The target was an ACT domain-containing protein from Gudongella: MTKTLHAMVKNGPESLMRITGLMKRRGCEVKSLRLELDEDSSMSTLVITLGANDDEMDNIIMQMRRFQDVFQLIEKYN

The starting binder was an antibody Fv: VH: EVQLVESGGGLVQPGGSLRLSCATSGYTFTDYYIHWMRQAPGKGLEWVAGIDPEGGYTSHNQRFMDRFTISVDKSTSTAYMQMNSLRAEDTAVYYCARDSLPLTGTGTDGFDVWGQGTLVTVSS VL: DIQMTQSPSSLSASVGDRVTITCRASQDISKYLNWYQQKPGKAPKLLIYYASKLQSGVPSRFSGSGSGTDYTLTISSLQPEDFATYYCQQVYIGPFTFGQGTKVEIK

Backbone model:
Amino acid sequence: MTKTLHAMVKNGPESLMRITGLMKRRGCEVKSLRLELDEDSSMSTLVITLGANDDEMDNIIMQMRRFQDVFQLIEKYN
Amino acid sequence: EVQLVESGGGLVQPGGSLRLSCATSGYTFTDYYIHWMRQAPGKGLEWVAGIDPEGGYTSHNQRFMDRFTISVDKSTSTAYMQMNSLRAEDTAVYYCARDSLPLTGTGTDGFDVWGQGTLVTVSS
Amino acid sequence: DIQMTQSPSSLSASVGDRVTITCRASQDISKYLNWYQQKPGKAPKLLIYYASKLQSGVPSRFSGSGSGTDYTLTISSLQPEDFATYYCQQVYIGPFTFGQGTKVEIK
């Protein structure tokens, strides 16, 4: 399945390293990824589209929620 | 057989420090988060912190963040919790547990294997 | 932080009774909820993960249900070995908070 995730992340580049590191370790297909930094803050908007089966997707989302710097993770269908 | 064994607890005066250890065996150490929980005598469970043993990423209950830090030694498959500036209210049994949600592949969820705990007593 | 509230705080029941324990989260946790059993002097034991999935080796008399903010653990026919304290835990957003516990006493 394909799922697009939206999140607010603190320390955008550092959080991105953790998130992409997770995707690499799991062999997850990253179909698209966009990070937009706020000009004046440590907050960023992350939009990432992943390809995985249902069980793998659930595990990935759960792992992303465990990251302390990831906030307001919202799941959207493509 | 997956096993986690805590050690390093004991009696300490207020303001003191202790380092707890969580020795693991029977599984690939870097595939799963390790979490620390505590339980004060007669009280409920409280999550303290968790660590990704491969990347070293930690998450902390902000209530303890300045006083408790966690780390791992991959070569010995052991997690640590350094506890500083201890107070009477830190008296508790401290547990480590494996988060069965794997960092690689697919699996289950929940903290599926716990150590038996190590008692920390902070008193004058 | 997400607050987890269990009800009741304690209960007494007879062997063979159906026991239901509830857990309410202060916000939607999308079934990211675990149940644990803890006997005196022992470490907690995982019973249920993802609200309703039974951990390997756990007797089938234990079941979990719920969604959103409201979750339940059910013991369909209480046994003498089920004397314990039960905890829910959310793993939706850190810190991964536990409920305050429900003590089950068997008469």

The site was mostly helical and rich in arginine: R18, R25, R26, R65 and R66. It also included acidic D55 and E56, polar N59, Q63 and Q68, and hydrophobic I61, M62, F67 and F71.

Antibody residues are marked heavy-chain or light-chain, and unmarked residues belong to the target. Numbering runs sequentially along each chain. All structures and binding effects here were predicted by a model, and none was measured.

## Round 1: Light-chain Y92L

Light-chain Y92, in CDR-L3, lay against R65 and was replaced with leucine. The variant was expected to be a weaker binder than the starting design, which remained the running best. No reliable pose emerged, but a flat aromatic ring may suit arginine better than a branched side chain does.

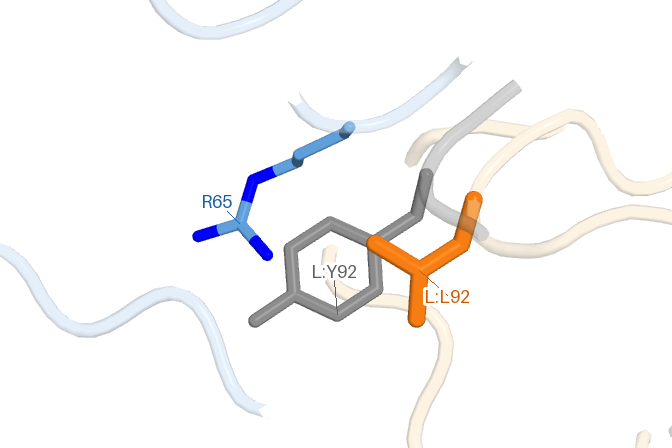
Light-chain Y92L is shown beside R65, with the old side chain gray, the new one orange and the target's residue blue. Here and below, any dashes link polar atoms that lie close in one sampled model; the description keeps to bonds found in a majority of the models.

## Round 2: Heavy-chain D109A

In CDR-H3, heavy-chain D109 touched M62 and formed a salt bridge with R66. With alanine there, the antibody was expected to bind about as well, and the aspartate stayed. Alanine kept the M62 contact without the bridge, suggesting that this charge pair added little, perhaps because heavy-chain D99 also paired with R66.

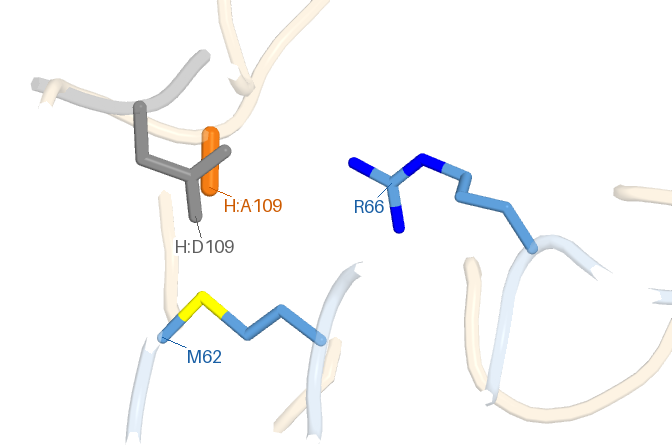
Heavy-chain D109A is shown with M62 and R66.

## Round 3: Heavy-chain D109M and light-chain Y92D

Methionine replaced the heavy-chain aspartate beside M62 and R66, while aspartate replaced the light-chain tyrosine on R65. A much weaker binder was expected, and neither replacement was kept. The complex could not be modelled with confidence. Losing the ring or crowding the pocket could have been responsible, but the effects were not separated.

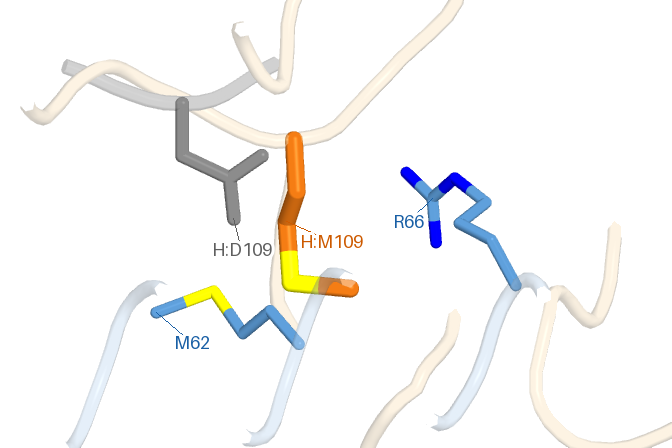
Heavy-chain D109M appears beside M62 and R66.

## Round 4: Heavy-chain G105L

Heavy-chain G105, in CDR-H3, made a backbone hydrogen bond to R26. Leucine in its place was expected to give a far weaker binder, so glycine remained. There was no dependable pose to inspect. Glycine allows tight turns and close approaches, and the loop probably needed that freedom or lacked room for leucine.

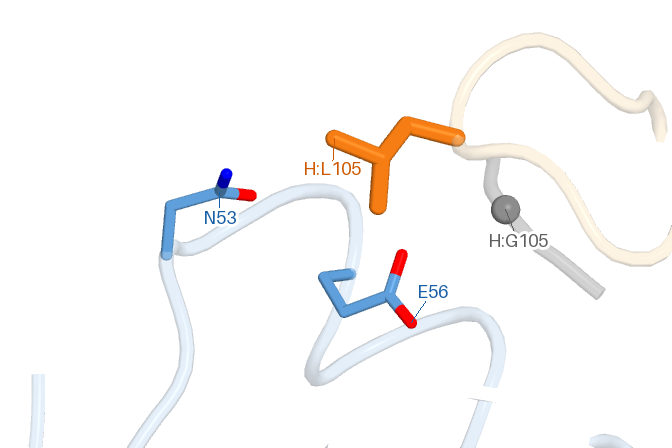
Heavy-chain G105L is laid onto the earlier design's pose, near N53 and E56.

## Round 5: Light-chain V91M

Light-chain V91, in CDR-L3, only grazed R66 and was changed to methionine. This variant was expected to be a stronger binder and became the running best. Methionine made just glancing contact with R65 and R66, while heavy-chain Y33 now rested against R66. The benefit may have been indirect, with the longer, flexible side chain adjusting the fit around that arginine.

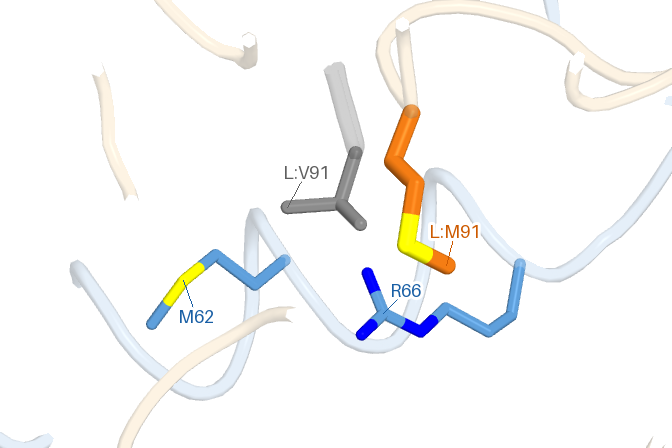
Light-chain V91M is drawn with M62 and R66.

## Round 6: Light-chain Y92L

With light-chain M91 in place, the neighboring tyrosine on R65 was again replaced with leucine. The expectation was a weaker binder, and the tyrosine was retained. This time leucine could be seen against R65, so contact alone seemed insufficient. Tyrosine's ring can interact favorably with a positive charge, which leucine cannot reproduce.

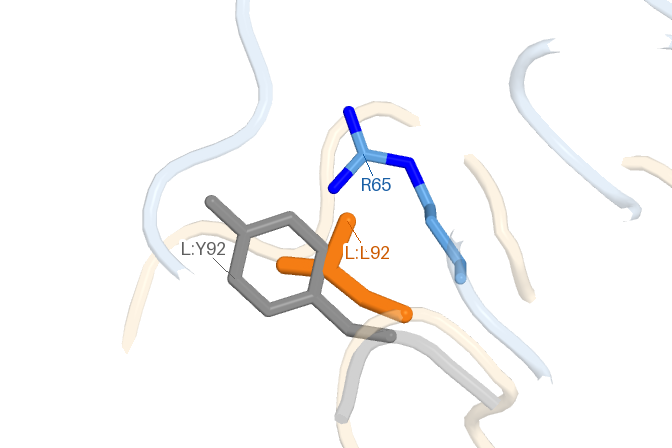
Light-chain Y92L appears next to R65.

## Round 7: Heavy-chain E54R

Heavy-chain E54, in CDR-H2, leaned on R25, and arginine reversed its charge. The result was expected to be a weaker binder and was set aside. The new positive charge sat near R25, making repulsion a likely cause. Heavy-chain D52 lost its salt bridge to R25, and heavy-chain L101 its backbone hydrogen bond to Q63. New hydrogen bonds from light-chain Y32 to E75 and light-chain Y92 to the L73 backbone apparently did not compensate.

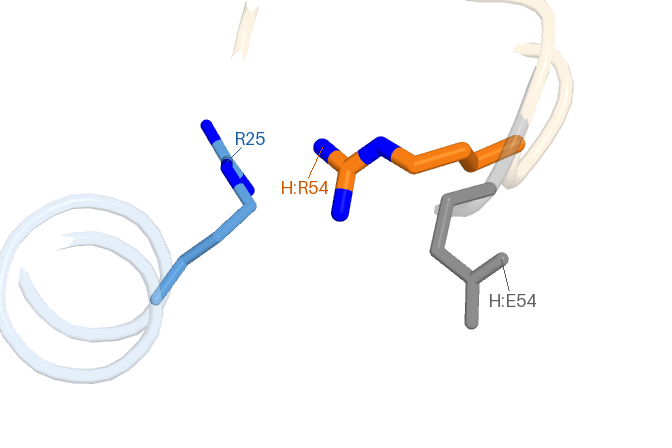
Heavy-chain E54R is shown with R25.

## Round 8: Heavy-chain D109Y and light-chain F96L

Both original residues met R66: light-chain F96 through packing, and heavy-chain D109, which also touched M62, through its salt bridge. Together the replacements were expected to yield a much weaker binder, and both were dropped. The tyrosine still touched M62 but formed no bridge, and the leucine found no consistent partner. Heavy-chain G107 lost a backbone hydrogen bond to N59, and light-chain Y32 came away from R65. Disturbing R66 from two sides may have loosened its surroundings.

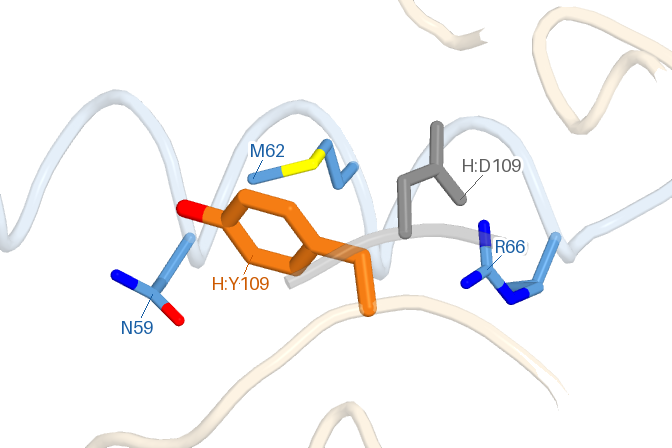
Heavy-chain D109Y is drawn among N59, M62 and R66.

## Round 9: Heavy-chain L103G and light-chain F96P

Heavy-chain L103 touched Q63 and made a backbone hydrogen bond to R26, while light-chain F96 lay on R66. With glycine and proline in their respective places, a far weaker binder was expected, leaving the running best unchanged. The pose was uncertain. Both replacements removed hydrophobic surface and altered backbone flexibility, so either could have unsettled its loop.

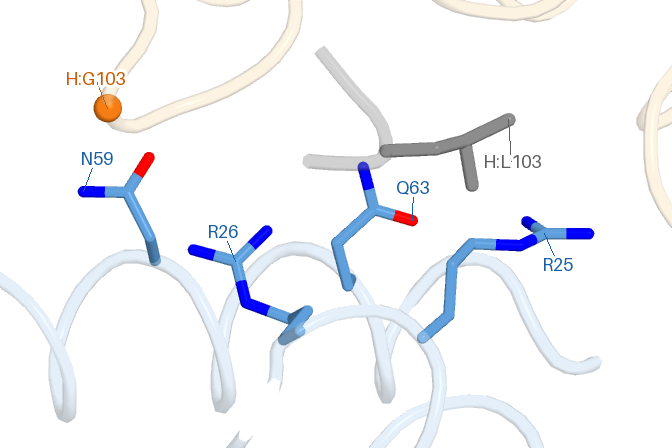
Heavy-chain L103G is overlaid on the earlier design's pose with R25, R26, N59 and Q63.

## Round 10: Heavy-chain Y33F and D52Y

Heavy-chain Y33, in CDR-H1, touched R66, and heavy-chain D52, in CDR-H2, paired with R25. The double replacement was expected to be a weaker binder and was not carried forward. Phenylalanine kept the R66 contact, and both new rings reached F67. Heavy-chain D31 took over the salt bridge to R25, while heavy-chain T106 lost contact with N59. The original bridge may have been better placed, though the missing hydroxyl could also have mattered.

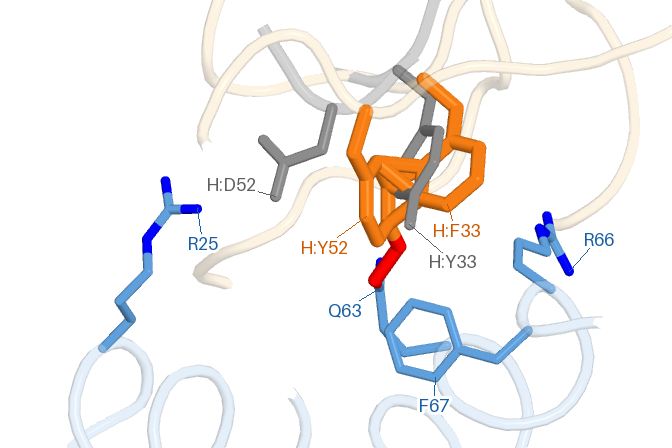
Heavy-chain Y33F and D52Y appear with R25, Q63, R66 and F67.

## Round 11: Light-chain F96L

Here the CDR-L3 phenylalanine against R66 became leucine on its own. A weaker binder was expected, so phenylalanine stayed. Leucine held no stable target contact, and heavy-chain Y57 lost its hydrogen bond to the Q68 backbone, although heavy-chain Y33 gained contact with F67. The ring probably supplied the reach to cover R66. The larger drop in round 8 suggested that heavy-chain D109Y had added a cost there.

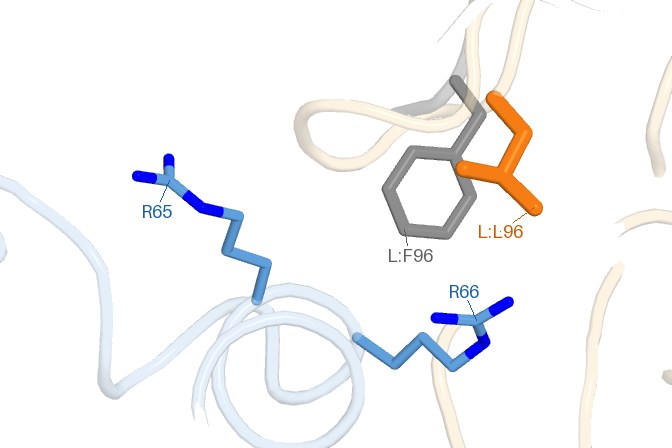
Light-chain F96L is shown near R65 and R66.

## Round 12: Heavy-chain S59G

Heavy-chain S59, in CDR-H2, sat against Q68 and was trimmed to glycine. The variant was expected to be neither a stronger nor a weaker binder, and serine was kept. Glycine scarcely reached Q68, implying that the serine contact contributed little.

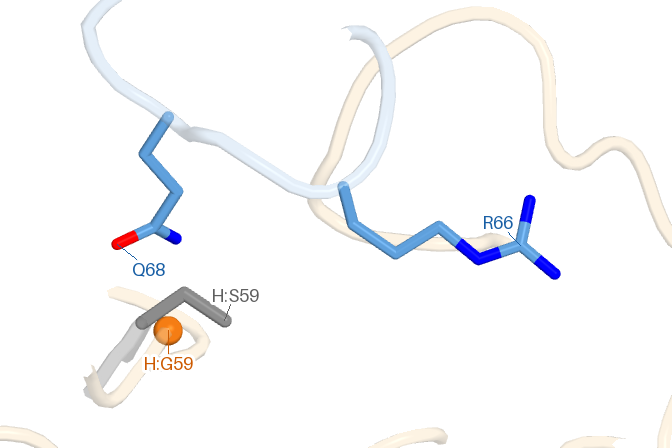
Heavy-chain S59G is drawn with R66 and Q68.

## Round 13: Light-chain Y32F

Light-chain Y32, in CDR-L1, lay across M62 and R65. Removing its hydroxyl was expected to make a weaker binder, and the running best stood. Phenylalanine touched the same residues, so the contacts did not explain the result.

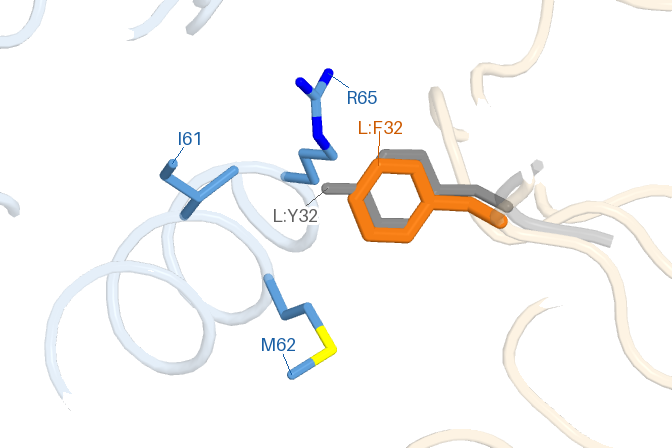
Light-chain Y32F appears alongside I61, M62 and R65.

## Round 14: Heavy-chain T106L

Heavy-chain T106, in CDR-H3, touched N59 and was replaced with leucine. This design was expected to be a stronger binder and took over as the running best. Leucine kept N59 and also reached D55 and E56. Even charged and polar residues offer carbon surfaces, and the larger side chain probably covered these more fully.

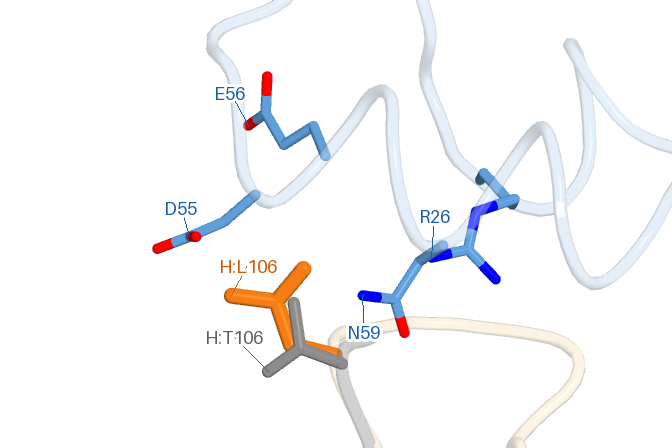
Heavy-chain T106L is shown with R26, D55, E56 and N59.

## Round 15: Heavy-chain T30G and P102H

Heavy-chain T30, in CDR-H1, brushed R25, and heavy-chain P102, in CDR-H3, made backbone hydrogen bonds to R26 and Q63. With glycine and histidine respectively, a stronger binder was expected, and both joined the running best. The glycine backbone bonded to R25, while histidine kept only the bond to R26. Light-chain I93 gained contact with F71, but heavy-chain L101 lost its hydrogen bond to Q63 and light-chain Y32 left M62. Freer backbones may have let the loops settle differently, though neither replacement could be credited alone.

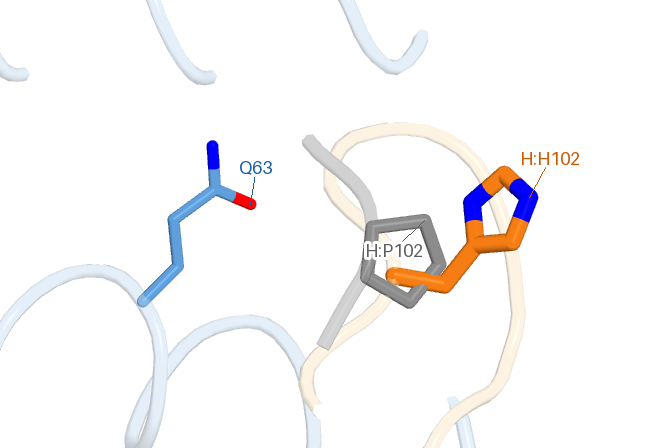
Heavy-chain P102H is drawn beside Q63.

## The resulting design

The overall best carried light-chain V91M and heavy-chain T30G, P102H and T106L, and was expected to be a much stronger binder than the start.

Its sequence was: VH: EVQLVESGGGLVQPGGSLRLSCATSGYTFGDYYIHWMRQAPGKGLEWVAGIDPEGGYTSHNQRFMDRFTISVDKSTSTAYMQMNSLRAEDTAVYYCARDSLHLTGLGTDGFDVWGQGTLVTVSS VL: DIQMTQSPSSLSASVGDRVTITCRASQDISKYLNWYQQKPGKAPKLLIYYASKLQSGVPSRFSGSGSGTDYTLTISSLQPEDFATYYCQQMYIGPFTFGQGTKVEIK

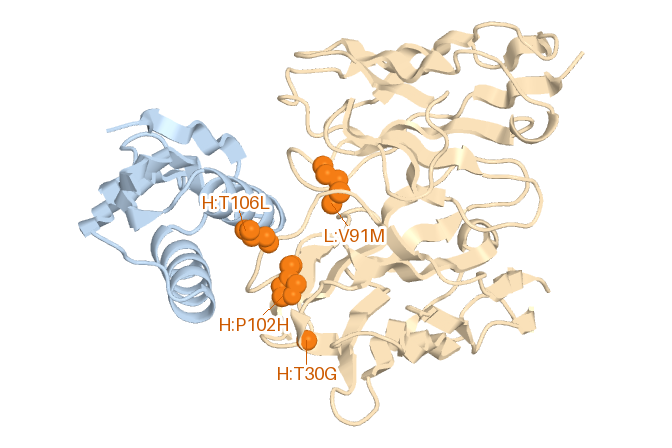
The whole complex is shown with the target pale blue, the binder pale orange and the side chains that differ from the start as orange spheres.

The predictions favored aromatic side chains around the target's arginines: light-chain Y92 and Y32, the latter with its hydroxyl, on R65, and light-chain F96 on R66. Light-chain M91 and heavy-chain Y33, D99 and D109 also surrounded R66 in the final model. Near R25, the favored designs retained acidic heavy-chain D52 and E54. CDR-H3 held R26 through its backbone, with glycine preferred at heavy-chain 105, while leucine at heavy-chain 106 covered D55, E56 and N59.

Smaller side chains were tolerated at heavy-chain 59 and 109. The predictions argued against placing a positive charge beside R25, adding bulk at heavy-chain 105, or removing the light-chain rings that lay against R65 and R66.